# Substitutions in a minibinder against a DUF2642 protein

The starting design was a helical minibinder of 86 residues, set against a DUF2642 domain-containing protein from Bacillales. All structures and binding changes described here were computational predictions, not experimental observations.

Target sequence: MNQQSEFKAINDIREEAIVTHFRKNKDKKVFILTESFPFMFIGKIKEVLDDTAVLDVQTTSVPALEGKEWILHIDAIEVFYIETGIGPKIPDLKD

Starting design: SLEKIILRLIKRLLQILEFLKEIAKHASEAEDKESEMELIQFFLEKIKRKLQKLFKEVDPDDKEVKELKKEVEEVIKEIEEAIEKQ

Predicted starting complex, target first:
Amino acid sequence: MNQQSEFKAINDIREEAIVTHFRKNKDKKVFILTESFPFMFIGKIKEVLDDTAVLDVQTTSVPALEGKEWILHIDAIEVFYIETGIGPKIPDLKD
Amino acid sequence: SLEKIILRLIKRLLQILEFLKEIAKHASEAEDKESEMELIQFFLEKIKRKLQKLFKEVDPDDKEVKELKKEVEEVIKEIEEAIEKQ
């Protein structure tokens, strides 16, 4: 099984796992990487619907997009890291 | 300007690379470190692709751009070495 084919199947499982994991971690700080602009988000998980996550975004690629609610499709998430108290803290980004 | 926005994003992604380095240090002590390192490699590759595209949009001869590129390459190398030592 090649990398792209295996990853697509894992993505379907990961989407369901992301929904479940985000629901368990409502109100926690999360870092998210997306393929398309604005590429990255730091914020708090506010709500998870069937195929979307609502974030209270603290930090993203540019300041003009910060301090707002964002609705992200779960399938757009490439990577996430939830601040659970175990492991490194998500940084406060500096300009 | 568009170039200033792109430089700011590059600088923010550099800080995320430093964060990924800290994640890698923590993961090296985990029982399931092989799985953690695979995720860290995946994370790194996604950031590398974004940075590659962004650097094409700025002046490669600009002093600040050259310095950022060196810093980015250095941190990437450190993360890659941490992954391979596992």

The binder's first helix ran from the target's T60–E66 region to its C-terminal loop, I86–D95. The second helix laid F42 and F43 against the target's strands, while its K46 and K50 paired with target E78.

## 1. K50R

Binder K50 touched target L33 and F39, hydrogen-bonded to the T34 backbone and formed a salt bridge with E78. The K50R mutant ranked lower than the starting design. Arginine kept the polar links but lost the packing, suggesting that its broad tip fitted less neatly.

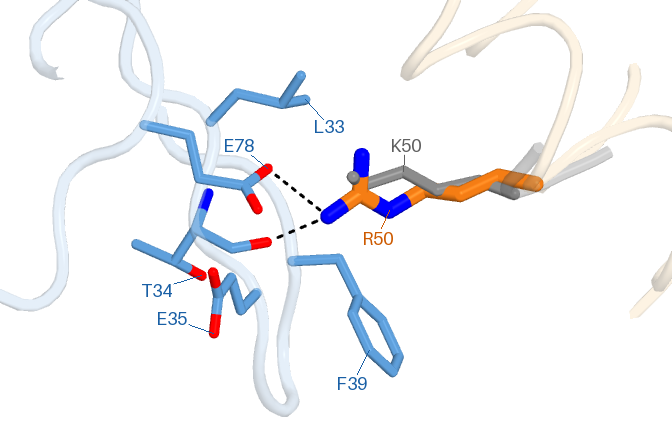
K50R beside target L33, T34, F39 and E78, with the old side chain gray, the new one orange and target residues blue. Dashes in these pictures mark polar contacts in a single prediction; a bond that most other predictions lack is treated as absent in the text.

## 2. I5V, R12I and F43L

Binder I5 had no steady contact, and F43 lay against target F31, L33 and V79. Binder R12 paired with target E66 and D95, touched L93 and hydrogen-bonded to the T60 backbone. Predicted binding was far weaker, and the mutant could not be placed reliably. Losing arginine's polar links may have contributed, but no substitution was tested alone.

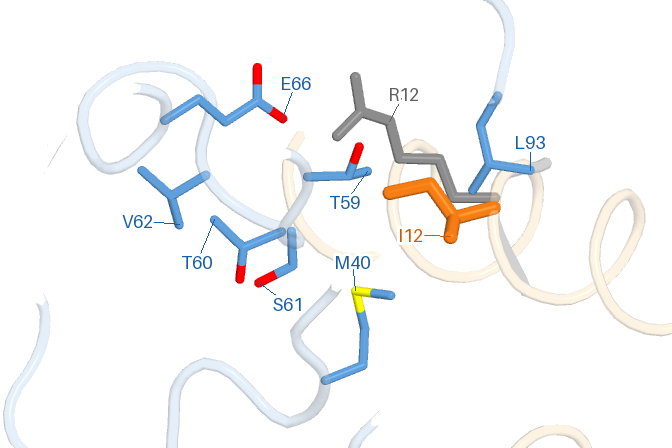
R12I among target T60, E66 and L93.

## 3. L7I, F19L and H26Y

Binder L7 made no lasting contact, F19 rested on target Y81 and P88–P91, and H26 met target G87 and P88. This mutant scored above the starting design and became the running best, carrying all three substitutions forward.

The smaller L19 retained target Y81, I90 and P91, while Y26 extended its reach to target I86. Binder I7 stayed out of contact. Elsewhere, binder K50 and K53 gained polar links to target E35, although K46 lost its salt bridge. A better fit along the loop was plausible, but no single substitution could be credited.

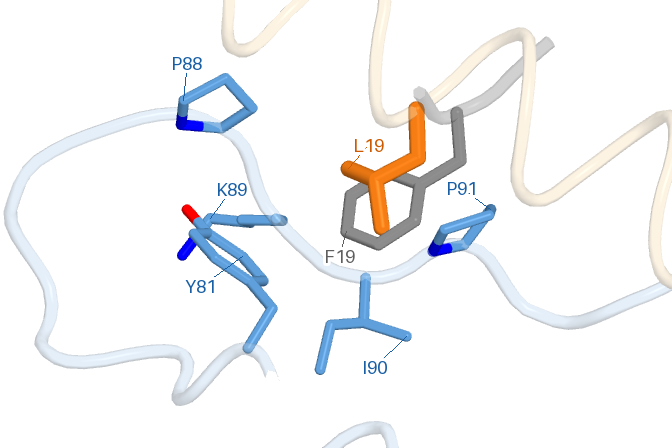
F19L beside target Y81 and P88–P91.

## 4. R12Y

Binder R12 still engaged target T60, E66, L93 and D95. With tyrosine there, predicted binding was stronger, and R12Y joined the running best.

Y12 packed against target M40, T59, T60, L93, K94 and D95. Binder R8 gained a salt bridge to target E66, and binder K11 reached target D95. The ring probably supplied broad packing while R8 took over the charge pairing.

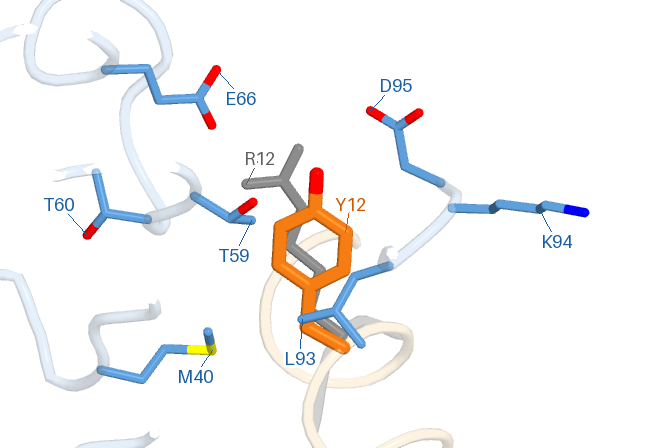
R12Y among target M40, T59, T60, E66 and L93–D95.

## 5. I16M

Binder I16 leaned on target F31. The methionine mutant was a far poorer predicted binder than the running best. No dependable binding arrangement emerged, perhaps because a longer, flexible chain could not reproduce isoleucine's shape.

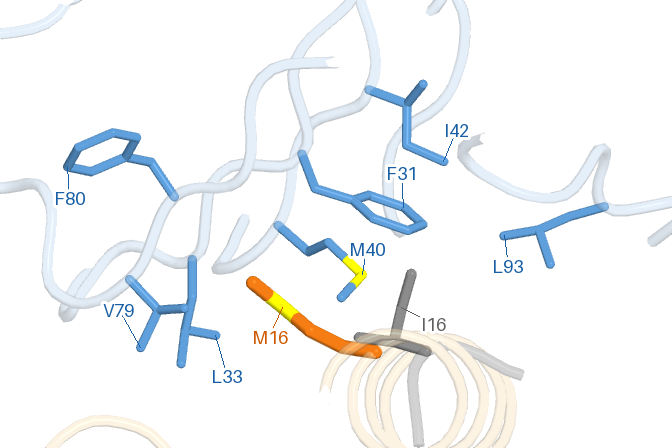
I16M near target F31, M40, I42 and L93.

## 6. I23L, I47V and K50R

Binder I23 touched target Y81 and P88, and I47 touched target F31 and L33. K50 held its original partners plus the target's E35 backbone. The mutant ranked far lower.

L23 kept the same partners, but V47 only grazed target L33, and R50 exchanged the E35 hydrogen bond for one to the target's F39 backbone. Binder Q15, L19 and F42 also lost packing, suggesting a general loosening.

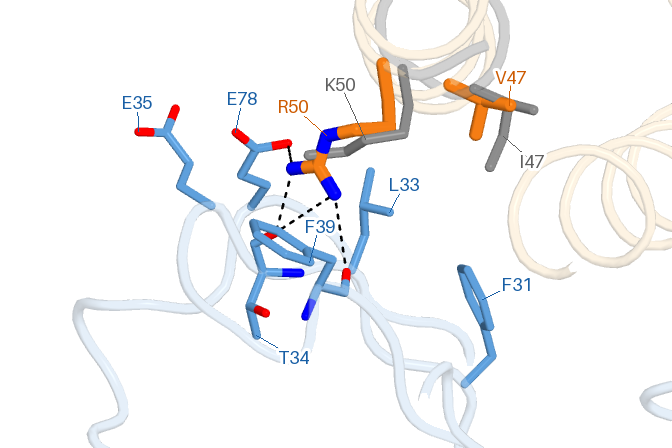
K50R and I47V near target F31, L33, F39 and E78.

## 7. L2M, I6F and K50R

Binder L2 and I6 lacked steady contacts, whereas K50 engaged target L33–E35, F39 and E78. This combination scored below the running best.

M2 found no partner, F6 merely brushed target F39, and R50 lost target E35 and F39. Reduced packing by binder F42 and F43 may have added to the cost.

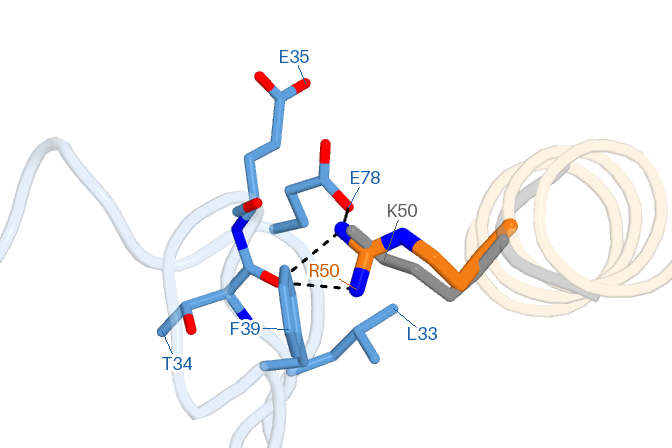
K50R beside target L33–E35, F39 and E78.

## 8. L19Q

Binder L19 sat against target Y81, I90 and P91. Glutamine made predicted binding far weaker. It retained only P91, and binder E22 lost target P88. A polar amide probably suited this hydrophobic patch less well than leucine or phenylalanine.

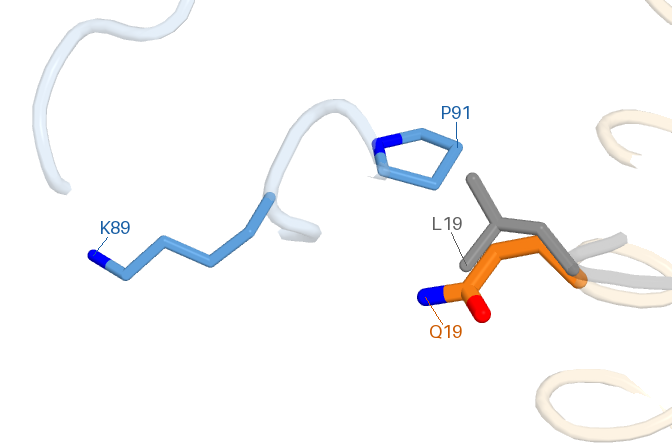
L19Q near target K89 and P91, with the old binder laid onto the new pose.

## 9. K11F

Binder K11 contacted target D95. The phenylalanine mutant ranked far worse. Its ring touched target K94 and D95, but binder Y12 lost K94, and binder F42 and F43 lost strand contacts. The ring may have competed with Y12 while removing a useful positive charge.

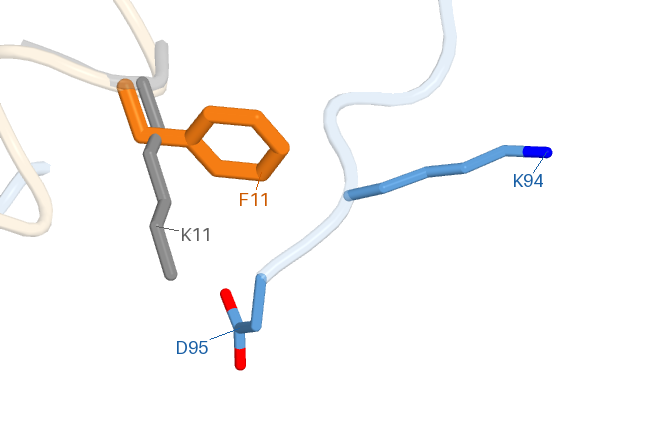
K11F beside target K94 and D95.

## 10. I6F, I47V and K50R

Binder I6 had no regular partner, I47 met target F31 and L33, and K50 engaged target L33–E35, F39 and E78. Predicted binding was essentially unchanged, and the running best was retained.

F6 made no steady contact, and V47 skimmed target L33. R50 kept target L33, T34 and E78 and hydrogen-bonded to the F39 backbone. Arginine was thus tolerable in some company. Mutant 6 differed only in having I23L instead of I6F, but the contacts did not clearly explain the gap.

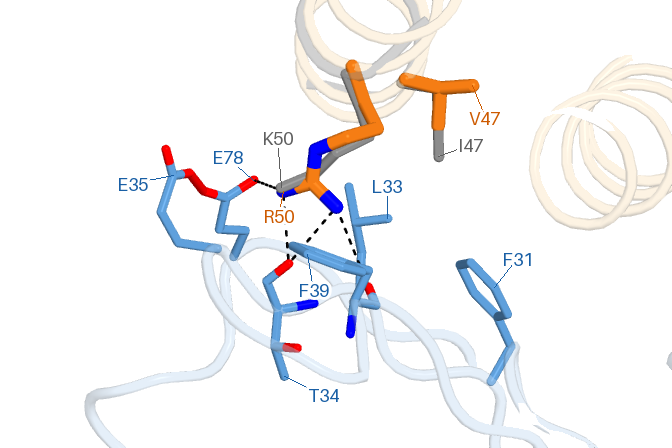
K50R and I47V with target F31, L33, T34, F39 and E78.

## 11. I16V

This substitution shortened binder I16, which rested on target F31. The mutant scored far below the running best, and its position on the target was uncertain. Since methionine had also fared poorly, the site apparently needed a particular size and shape as well as hydrophobicity.

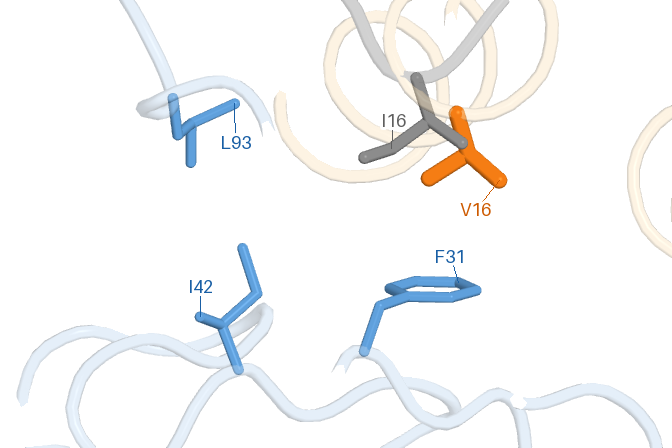
I16V near target F31, I42 and L93.

## 12. L39F, K69R and E84A

Binder L39, in the second helix, and K69 and E84, in the third, had no stable target contacts. The mutant ranked about level with the running best and was not carried forward. The new phenylalanine only grazed target V79 and F80, and the other two stayed out of contact, which probably explained the neutral result.

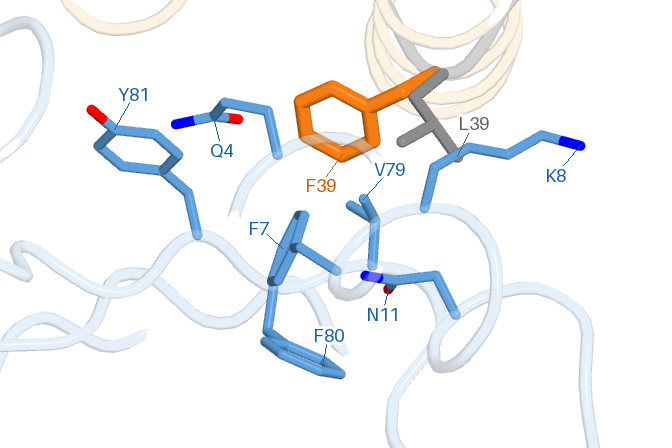
Binder L39F near target F7 and V79–Y81.

## 13. R8Y

Binder R8 lay against target P63 and formed salt bridges with E66 and D95. Tyrosine gave a far poorer predicted binder with no well-defined placement. Unlike at position 12, the exchange may have left no residue able to take over the charge pairing.

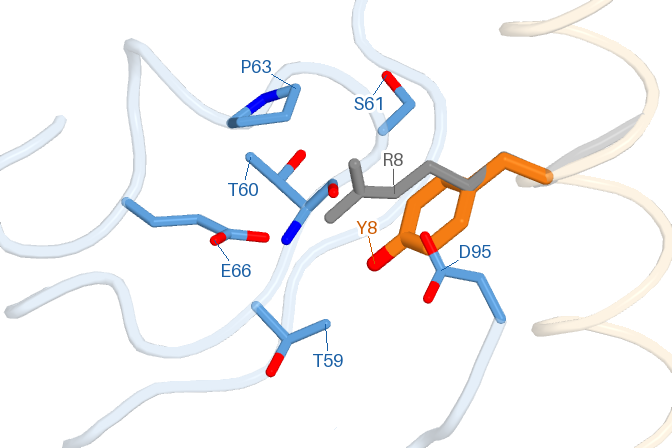
R8Y near target P63, E66 and D95, with the mutant laid onto the earlier design's pose.

## 14. R8Q

Glutamine next replaced binder R8 beside target P63, E66 and D95. Predicted binding was far weaker. Q8 made no lasting contact, and binder K11, Y12 and Q15 lost links to target K94 or D95. Both neutral replacements therefore pointed to a need for positive charge here.

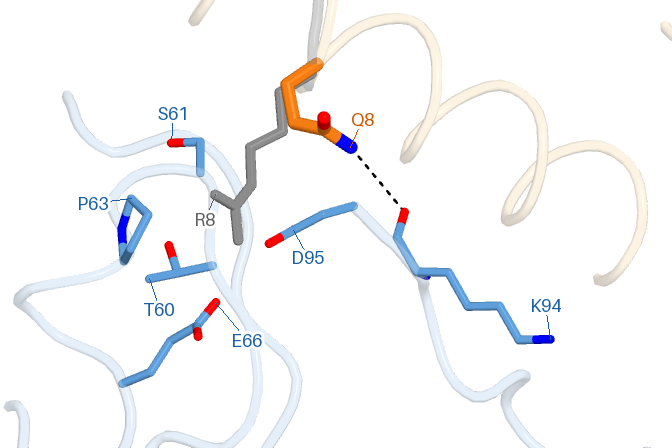
R8Q near target P63, E66, K94 and D95.

## 15. L9V, Y12L and K46I

Binder L9 touched target F39, M40 and S61, Y12 spanned target M40, T59, T60 and L93–D95, and K46 met target V79. The mutant ranked far lower, and no reliable complex was obtained. Shrinking the neighbours at 9 and 12 may have hollowed the interface, though the three effects could not be separated.

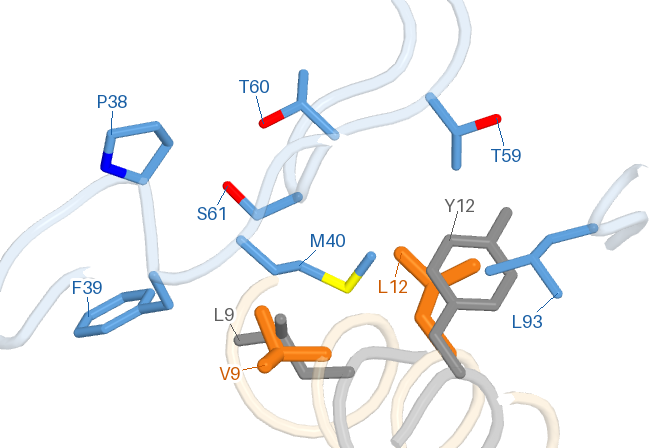
Y12L and L9V among target F39, M40, T59–S61 and L93.

## 16. Q15M

Binder Q15 lay along target L93 and K94 and hydrogen-bonded to the K94 backbone. The methionine mutant scored far below the running best. M15 touched target P91 and L93 but lost the hydrogen bond, and binder K11 and Y12 lost contacts nearby. The amide had probably helped secure the target's tail.

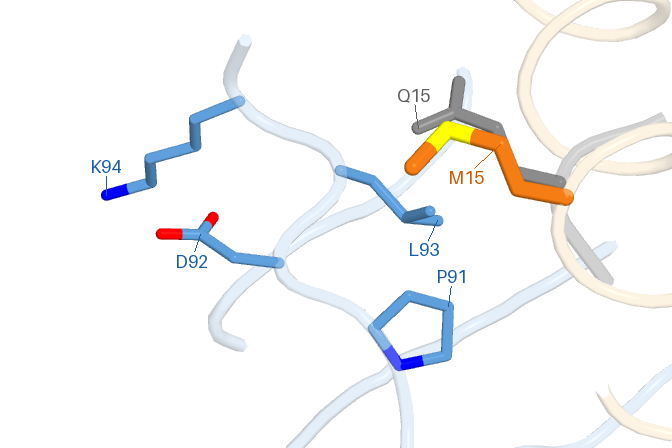
Q15M beside target P91–K94.

## 17. I16Y

Tyrosine replaced binder I16 opposite target F31. The mutant ranked far worse and could not be positioned with confidence. The ring was probably too bulky for a site that had also disfavored methionine and valine.

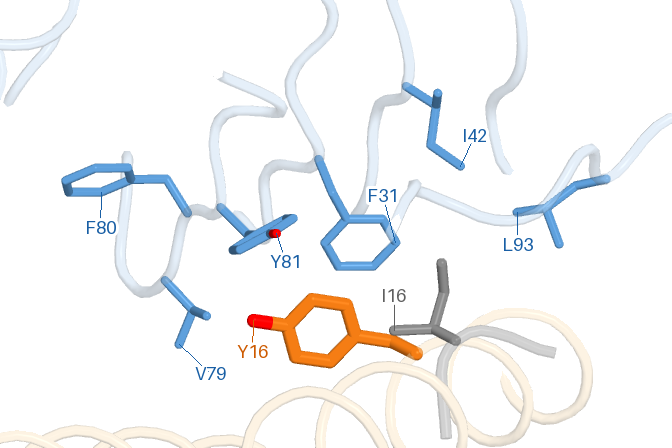
I16Y among target F31, I42, V79–Y81 and L93.

## The final design and what the target favored

The best design overall was mutant 4, which carried L7I, R12Y, F19L and H26Y. It ranked higher than the starting design, and its interface was confidently predicted.

Final design: SLEKIIIRLIKYLLQILELLKEIAKYASEAEDKESEMELIQFFLEKIKRKLQKLFKEVDPDDKEVKELKKEVEEVIKEIEEAIEKQ

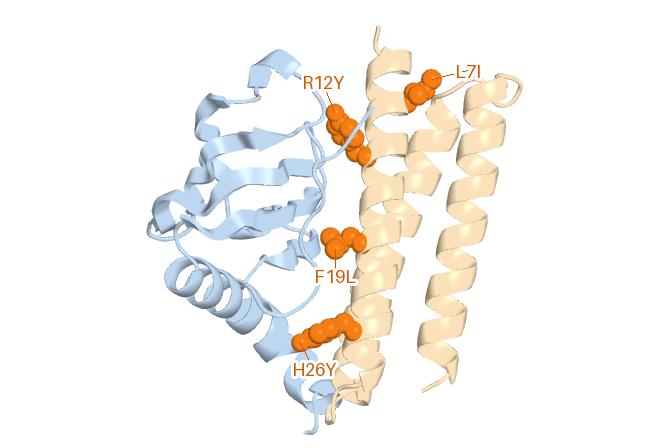
The final complex, with the target pale blue, the binder pale orange and side chains that differ from the start as orange spheres.

The predictions favored a first helix that combined close packing with specific polar links. Binder position 8 called for arginine against target E66 and D95, position 12 for tyrosine between target M40 and the tail, and position 15 for glutamine against the target's K94 backbone. Lysine was preferred at 11, isoleucine at 16 and a hydrophobic residue at 19. Leucine at 19 and tyrosine at 26 were improvements only as part of a group.

On the second helix, F42, F43 and I47 covered the target's hydrophobic strands, and lysine was the safer choice at 50, facing target E78. The predictions argued against neutralizing binder position 8, reshaping 16, placing phenylalanine at 11, removing the amide at 15 or introducing one at 19.